# Reading an antibody interface with a SirA-like protein

The target is a SirA-like protein, or one domain of it, from unclassified Candidatus Margulisiibacteriota. Its binding site is mostly helical, with hydrophobic side chains among charged ones.

Target sequence: MVKKEMDCRGLKCPQPLLKVTIEATKMSPGDVLVVRADCHTFETDLRGWAQKMNKVIQEFRNEGTYKTAVIQF

Starting antibody Fv: VH: QVQLQESGPGLVKPSETLSLTCTVSGGSIGFYIWSWVRQPPGKGLEWIGYIFHRGFTAYNPSLKSRLTISVDMSKSQFSLTLSSATAADTAVYYCARPSEGRFSGILLYWGQGTLVTVSS VL: DIVMTQSPLSLPVTPGEPASISCRSSQSPLDVNNPSFLAWYLQKPGQSPQLLIYLETKRASGVPDRFSGSGSGTDFTLKISRVEAEDVGVYYCMQLTPEQITFGQGTRLEIK

This is the structural model for those sequences.
């Protein structure tokens, strides 16, 4: 089980999703990817991606100026 | 199975705009990195640019000033225009995308390619 | 800007012998904040490029097990344990990043 943290704050949407898409190819079942992002469509983009790719978002936290997503692989 | 087909004029005059369309069948356009790649006769592969979800584009810096890549989601097509064509733009043009149906995999599938000749 | 340097550029091989192709990237795929995807392609004469190896080491569907990939840091290798006539073509390494796709110059493998 590997936990990785990706910081996408300051990026424009959909750049956080693009980075998630690339890194996800390296994740194994049971791994966790934590993503921080502050662009306005990040949550919508990631939820759509997770549904299409059959991935579980364990948590979306609202940190005020950004959001943290926890993706279970 | 996703299939890709390039279409467009095979002959373009110098100074005119080179235009190509890639038609996608057997899958959706969203969440994938859709690429254009070209190969001048007898030479190696050169990445042109790609388009990603919601119209995000990345372009080869050497072509960026002349290049537009766009997507039409309703027609399942993405397109390339390269303005001010020169003989150096003569190449086989491929569209490509990742897709082998595995979780989060980004794999490129390639179209058959179409030759574009820039000549008077 | 990412540079992929491939060697050799020409590789004549006797049938049945091993072959090895090297690729060096100016950017490591190991940084989670700068993710990248590394792959190897074969372009057979008159054909579109086809995927051989993805994620440095994994064979694409239908690729024989005589093909293998490895990597360490920014150095990547494609090996063919025993070259067959059908392996003739141009081999390319490729790295995909959020900013660009970069191909190596290509290695032309020929039967001598």
């Amino acid at each position: 089980m590997v936990k990785k943290e990706m910081d996408c704050r300051g990026l424009k949407c959909p750049q956080p999703l693009l980075k998630v898409t690339i890194e996800a190819t390296k994740m194994s079942p049971g791994d966790v990817l934590v993503v921080r992002a502050d662009c306005h469509t990040f949550e919508t983009d990631l939820r759509g991606w997770a549904q299409k790719m059959n991935k579980v978002i364990q948590e979306f936290r609202n940190e005020g100026t950004y959001k943290t997503a926890v993706i279970q692989f | 199975q996703v299939q890709l087909q390039e279409s467009g004029p095979g002959l373009v005059k110098p100074s005119e705009t080179l235009s190509l369309t890639c038609t996608v069948s057997g899958g959706s356009i969203g969440f994938y990195i859709w690429s254009w790649v070209r190969q001048p006769p007898g030479k190696g592969l050169e990445w042109i640019g790609y388009i990603f979800h919601r119209g995000f584009t990345a372009y080869n810096p050497s072509l960026k000033s002349r290049l537009t890549i766009s997507v039409d989601m309703s027609k399942s097509q993405f397109s390339l225009t390269l303005s001010s064509a020169t003989a150096a733009d003569t190449a086989v043009y491929y569209c490509a995308r990742p897709s082998e149906g595995r979780f989060s995999g980004i794999l490129l599938y390639w179209g058959q390619g179409t030759l574009v000749t820039v000549s008077s | 800007d990412i540079v992929m340097t491939q060697s050799p550029l020409s590789l004549p091989v006797t049938p049945g012998e091993p072959a090895s192709i090297s690729c060096r990237s100016s950017q490591s795929p190991l940084d989670v904040n700068n993710p990248s995807f590394l792959a190897w392609y074969l372009q057979k004469p008159g054909q579109s490029p086809q995927l051989l190896i993805y994620l440095e080491t994994k064979r694409a569907s239908g690729v024989p097990d005589r093909f293998s990939g490895s990597g360490s840091g920014t150095d990547f290798t494609l090996k063919i344990s025993r070259v067959e006539a059908e392996d003739v073509g141009v081999y390319y390494c490729m790295q995909l990043t959020p900013e660009q796709i970069t191909f190596g110059q290509g290695t032309r493998l020929e039967i001598k």

Binder residues are marked VH or VL, all others belong to the target, and numbering is sequential along each chain. Every structure and effect here comes from computational prediction, not measurement. Each variant is built on and compared with the reference, the best design so far, and only improvements carry forward.

## Variant 1

VH R54 (CDR-H2) forms a salt bridge with D45, while VH F103 (CDR-H3) has no stable contact. Do VH R54I and VH F103H hurt binding?

Prediction: No, they are essentially neutral. The bridge disappears, VH H53 loses L17 and D45, and VH H103 grazes A24. The bridge seems dispensable here.

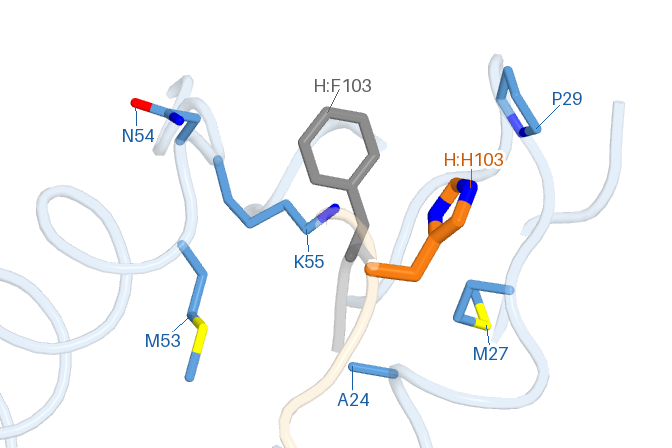
VH F103H (old side chain gray, new orange) near target A24, M27 and M53 (blue). Only one of the repeated predictions is pictured each time, with dashes for its possible hydrogen bonds; the text follows the consensus of the predictions, so the two can differ.

## Variant 2

VH Y32 (CDR-H1) rests against K52 and M53. Is VH Y32Q, with the bridge-removing VH R54F, likely to make the binder stickier?

Prediction: No, likely unchanged. Neither new residue holds a contact, but VH H53 gains P14 and VH F103 gains T25, perhaps compensating.

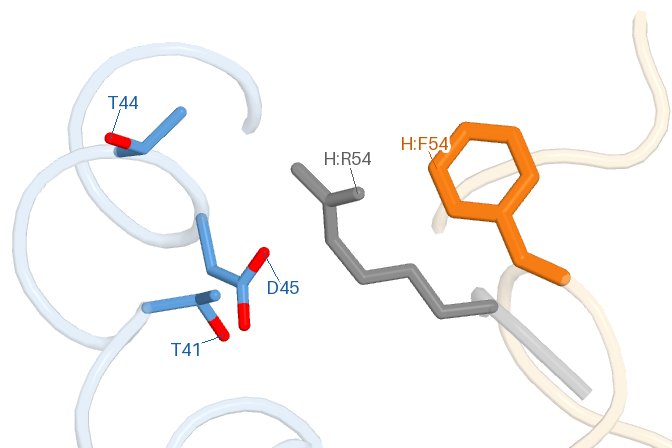
VH R54F near target T41, T44 and D45.

## Variant 3

VH F52 (CDR-H2) covers P14, L17 and L18, and VH I106 (CDR-H3) meets T25. With VH F52W and VH I106S, is binding tightened or loosened?

Prediction: Loosened, by the look of it. These positions lose L18 and T25, respectively. Tryptophan may fit the hydrophobic patch poorly, though either substitution could be responsible.

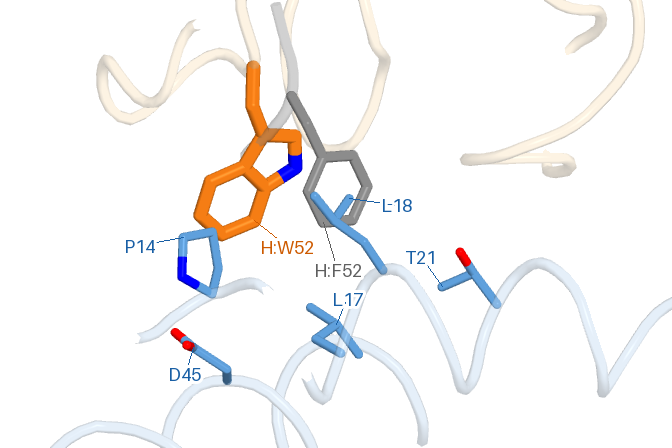
VH F52W near target P14, L17 and L18.

## Variant 4

VH S28 (CDR-H1) hydrogen-bonds to K52, and VH F52 covers the hydrophobic patch. What effect is expected from VH S28T with VH F52L?

Prediction: Diminished binding. The hydrogen bond goes, and VH L52 only brushes P14. Hydrophobicity without a broad ring may be insufficient.

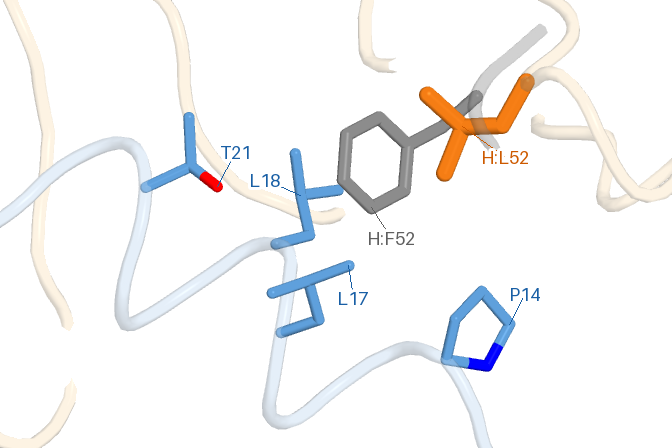
VH F52L near target P14, L17 and L18.

## Variant 5

VH S104 (CDR-H3) skims T21, T25, W49 and M53, while VL P35 (CDR-L1) nestles against K19, I22 and E23. Would VH S104D with VL P35D bind differently from the reference?

Prediction: Yes, more weakly. VH D104 meets T25, and VL D35 forms a salt bridge with K19 but loses I22 and E23. The charge pair may not replace proline's fit.

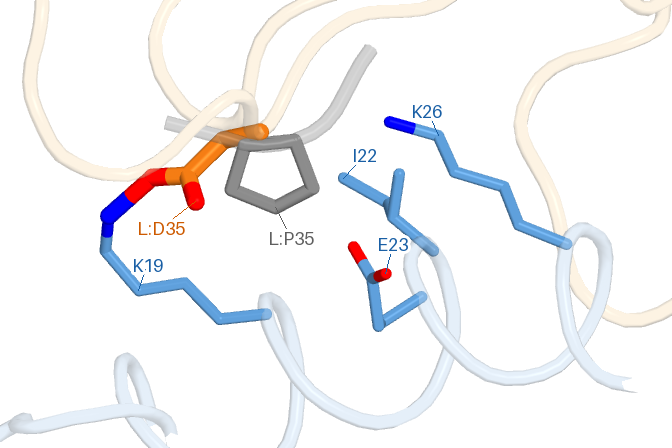
VL P35D near target K19, I22 and E23.

## Variant 6

VH F52 lies on P14, L17 and L18, whereas VH F103 has no regular partner. Do VH F52H and VH F103Y hurt binding?

Prediction: Yes, binding suffers greatly. VH H52 keeps only L18, and VH Y103 stays unengaged. A smaller, more polar ring probably suits this patch poorly.

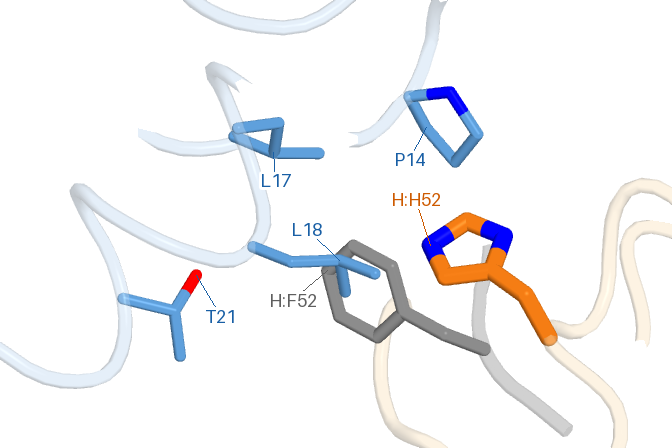
VH F52H near target P14, L17 and L18.

## Variant 7

VH S104 touches the target lightly, and VL P35 sits against K19, I22 and E23. Are VH S104K and VL P35V likely to make the binder stickier?

Prediction: No, likely less sticky. Neither replacement holds a contact, and nearby VL V32 loses K4 and M6. Proline's rigidity may help position CDR-L1.

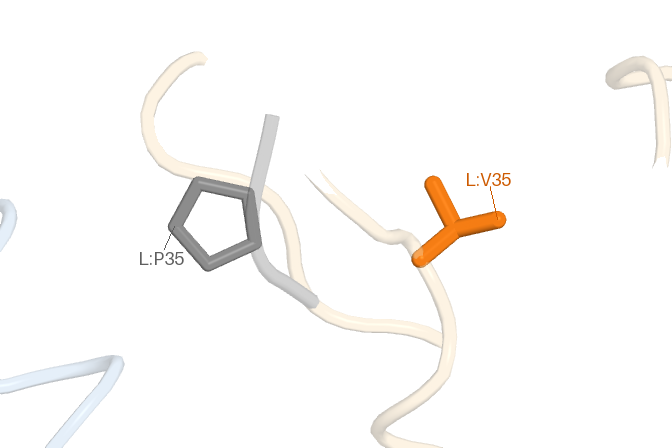
VL P35V, with the old binder overlaid on the new pose and no target residue close enough to draw.

## Variant 8

VH G30 (CDR-H1) grazes K52, and VH S104 skims T21, T25, W49 and M53. Do VH G30S and VH S104G tighten or loosen binding?

Prediction: They appear to tighten it, and this becomes the reference. VH S30 has no lasting contact, VH G104 brushes T21 and T25, and VH H53 adds packing against D45. The benefit may be indirect, through loop shape.

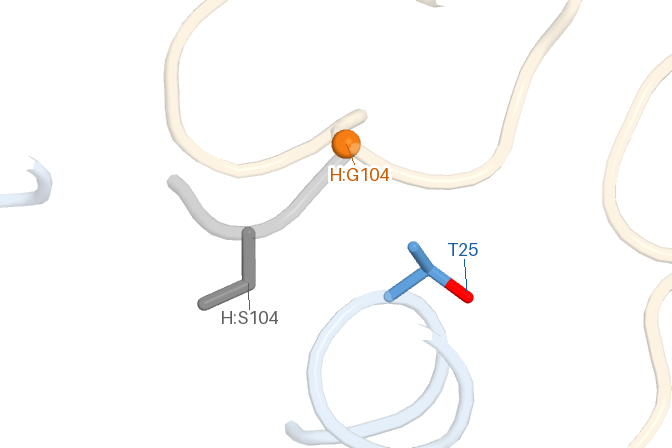
VH S104G near target T25, with the old binder overlaid on the new pose.

## Variant 9

VH F52 spans the hydrophobic patch, and VL T97 (CDR-L3) grazes I22. What should VH F52I with VL T97N do to binding?

Prediction: Diminish it sharply. VL N97 still grazes I22, but VH I52 merely skims P14 and L18. Branched isoleucine probably cannot reproduce the ring's flat surface.

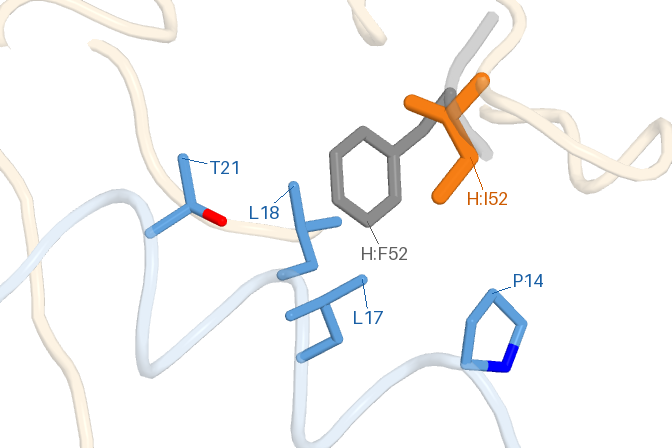
VH F52I near target P14, L17 and L18.

## Variant 10

In CDR-H1, VH F31 lies against L17, G48, W49 and K52, and VH I33 against L18. Would VH F31E with VH I33Y bind any differently?

Prediction: Yes, far more weakly. The binder cannot be placed reliably, so its contacts are unknown. Burying a charge or crowding L18 are possible causes.

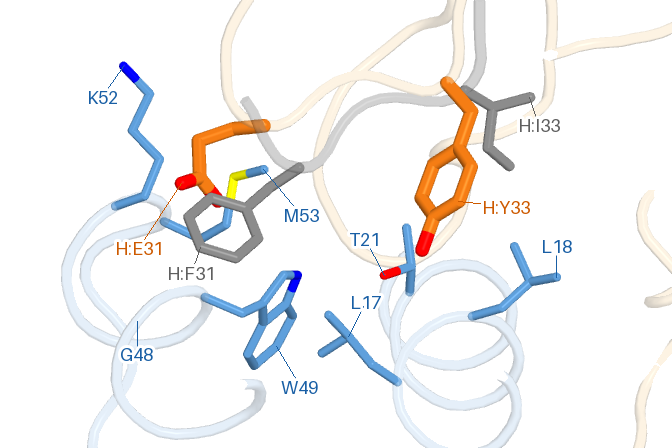
VH F31E and VH I33Y overlaid on the earlier pose, near target L17, L18, W49 and K52.

## Variant 11

VH S28 hydrogen-bonds to K52, and VH R54 lies along T41 while pairing with D45. Do VH S28Q and VH R54T hurt binding?

Prediction: Yes, severely. VH Q28 only grazes K52, and VH T54 grazes P14. Packing on L17 and L18 also thins elsewhere, suggesting a disturbance beyond the lost polar bonds.

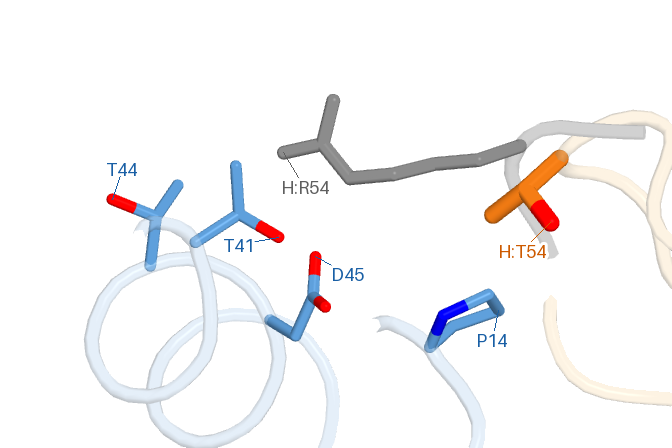
VH R54T near target P14, T41 and D45.

## Variant 12

VH F31 contacts L17, G48, W49 and K52, and VH R54 contacts T41 and D45. Are VH F31Y and VH R54N likely to make the binder stickier?

Prediction: No, likely much less sticky. VH Y31 keeps the same partners, but VH N54 meets P14 instead, and VH H53 loses L17 and D45. Both the added hydroxyl and the CDR-H2 losses may contribute.

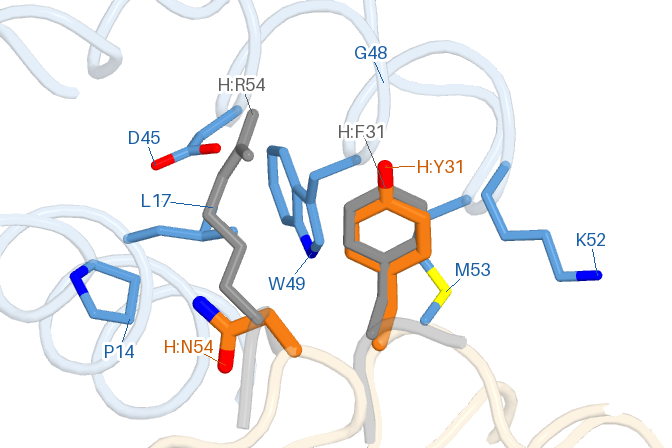
VH F31Y and VH R54N near target P14, L17, D45 and W49.

## Variant 13

VH F52 covers P14, L17 and L18, beside the bridge from VH R54 to D45. With VH F52Y and VH R54S, is binding tightened or loosened?

Prediction: Greatly loosened, it seems. VH Y52 loses L18, and VH S54 only brushes P14. Even a hydroxyl may shift the ring, though its effect is not isolated.

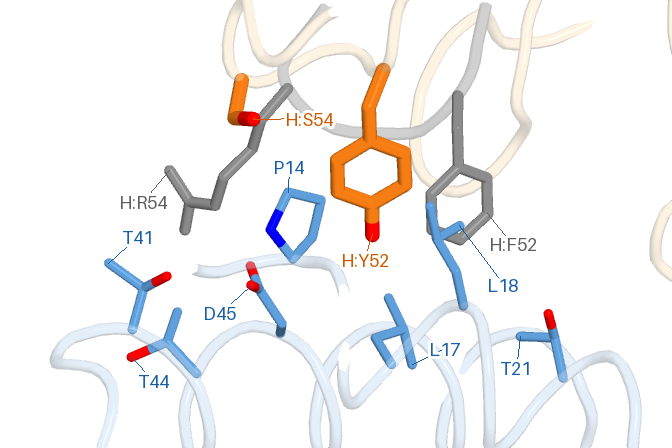
VH F52Y and VH R54S near target P14, L17, L18 and D45.

## Variant 14

VH Y32 now rests on M53, and VH Y50 (CDR-H2) grazes L18. What effect is expected from VH Y32I with VH Y50T?

Prediction: Greatly diminished binding. Neither replacement keeps a contact, VH F31 loses L17, and VH I33 loses L18. One or both tyrosines may brace neighboring residues.

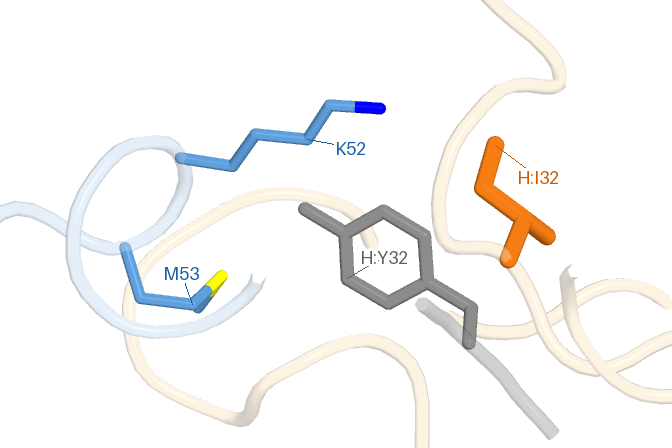
VH Y32I near target K52 and M53.

## Variant 15

VH R54 pairs with D45, and VH F56 (CDR-H2) covers P14, Q15 and L18. Would VH R54S with VH F56Y bind differently from the reference?

Prediction: Yes, more weakly. VH Y56 keeps its partners and adds a hydrogen bond to Q15. That apparently cannot offset other losses, including the bonds from VH R54 and VH H53 to D45.

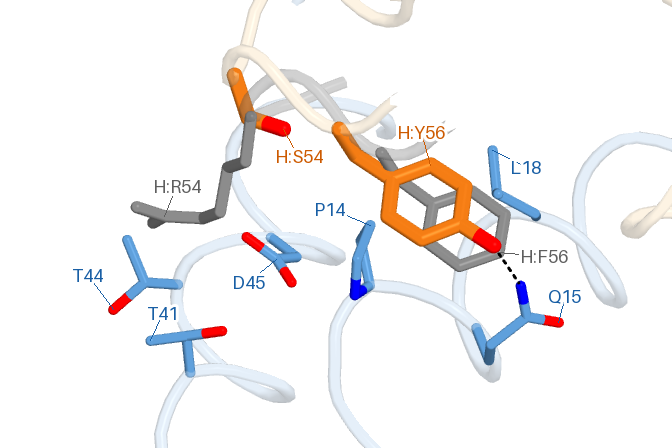
VH F56Y and VH R54S near target P14, Q15, L18 and D45.

## Variant 16

VH F31 and VH F52 share L17, and their other partners include W49 and L18, respectively. Do VH F31L and VH F52S hurt binding?

Prediction: Yes, binding suffers badly. VH L31 retains only G48 and K52, and VH S52 scarcely reaches P14. The smaller side chains probably leave hydrophobic surface uncovered.

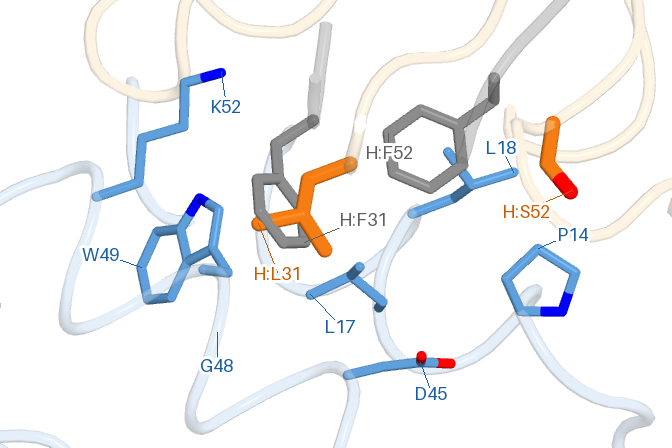
VH F31L and VH F52S near target P14, L17, L18 and W49.

## Variant 17

VH G104 brushes T21 and T25, and VL V32 (CDR-L1) contacts K4, M6 and E23. Are VH G104R and VL V32I likely to make the binder stickier?

Prediction: Yes, likely stickier, and this becomes the reference. VH R104 has no stable contact, and VL I32 keeps the same partners. Isoleucine may fill the space better, but the contacts do not explain the gain.

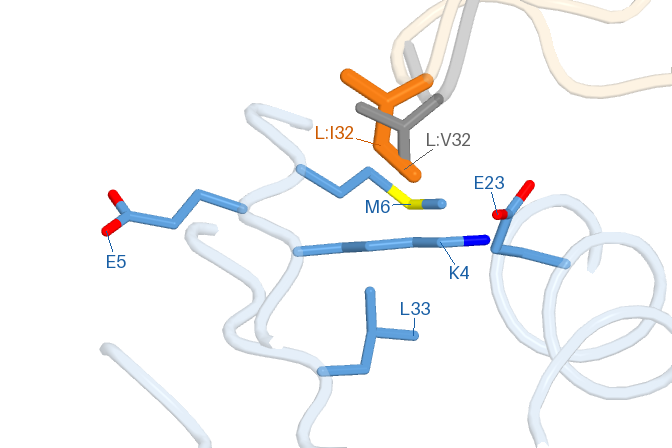
VL V32I near target K4, M6 and E23.

## Variant 18

VH F31 meets L17, G48, W49 and K52, while VH G105 (CDR-H3) has no regular partner. Do VH F31Y and VH G105A tighten or loosen binding?

Prediction: They appear to loosen it. VH Y31 keeps its partners, VH A105 gains I22, and VH R102 gains A24 and T25. However, VH Y32 loses M53 and VH F52 loses P14, which may matter more.

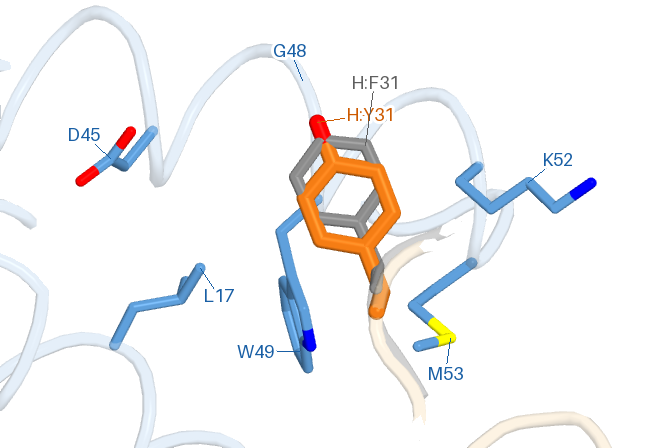
VH F31Y near target L17, G48, W49 and K52.

## What this target wants

The best design is variant 17, which differs from the start by VH G30S, VH S104R and VL V32I. It is predicted to bind better, through a confidently modelled interface.

Final sequence: VH: QVQLQESGPGLVKPSETLSLTCTVSGGSISFYIWSWVRQPPGKGLEWIGYIFHRGFTAYNPSLKSRLTISVDMSKSQFSLTLSSATAADTAVYYCARPSEGRFRGILLYWGQGTLVTVSS VL: DIVMTQSPLSLPVTPGEPASISCRSSQSPLDINNPSFLAWYLQKPGQSPQLLIYLETKRASGVPDRFSGSGSGTDFTLKISRVEAEDVGVYYCMQLTPEQITFGQGTRLEIK

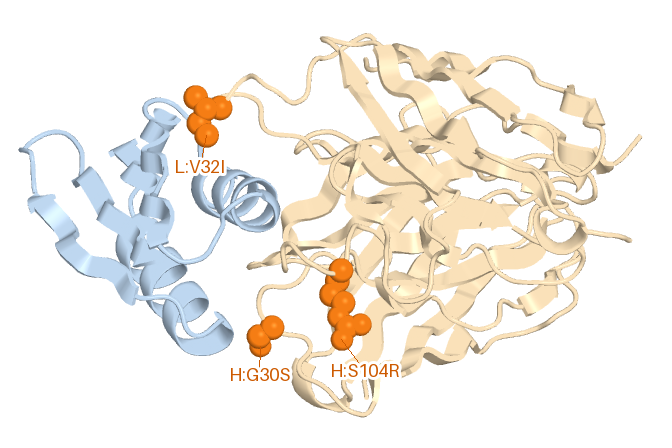
The final complex, with the target pale blue, the binder pale orange and changed side chains as orange spheres.

Because substitutions come in pairs, lessons about single positions are inferences. The predictions favor phenylalanines at VH 31 and VH 52, covering the hydrophobic surface of P14, L17, L18 and W49 with support from VH I33, VH Y50 and VH F56. Beside them, VH H53 and VH R54 supply polar partners for D45. Variants with hydrophobic replacements at VH 54 hold level with the start, whereas those with small polar ones fall behind a later reference.

On the light chain, the predictions favor rigid VL P35 against K19, I22 and E23, and an aliphatic residue at VL 32, isoleucine in the best design. VL L96 and VL P98 add nonpolar cover for I22. VH 104 accommodates glycine or arginine without firm contact.

The predictions argue against replacing VH F31, VH F52 or VL P35, removing VH Y32 and VH Y50 together, or trading established packing for a new hydrogen bond or salt bridge.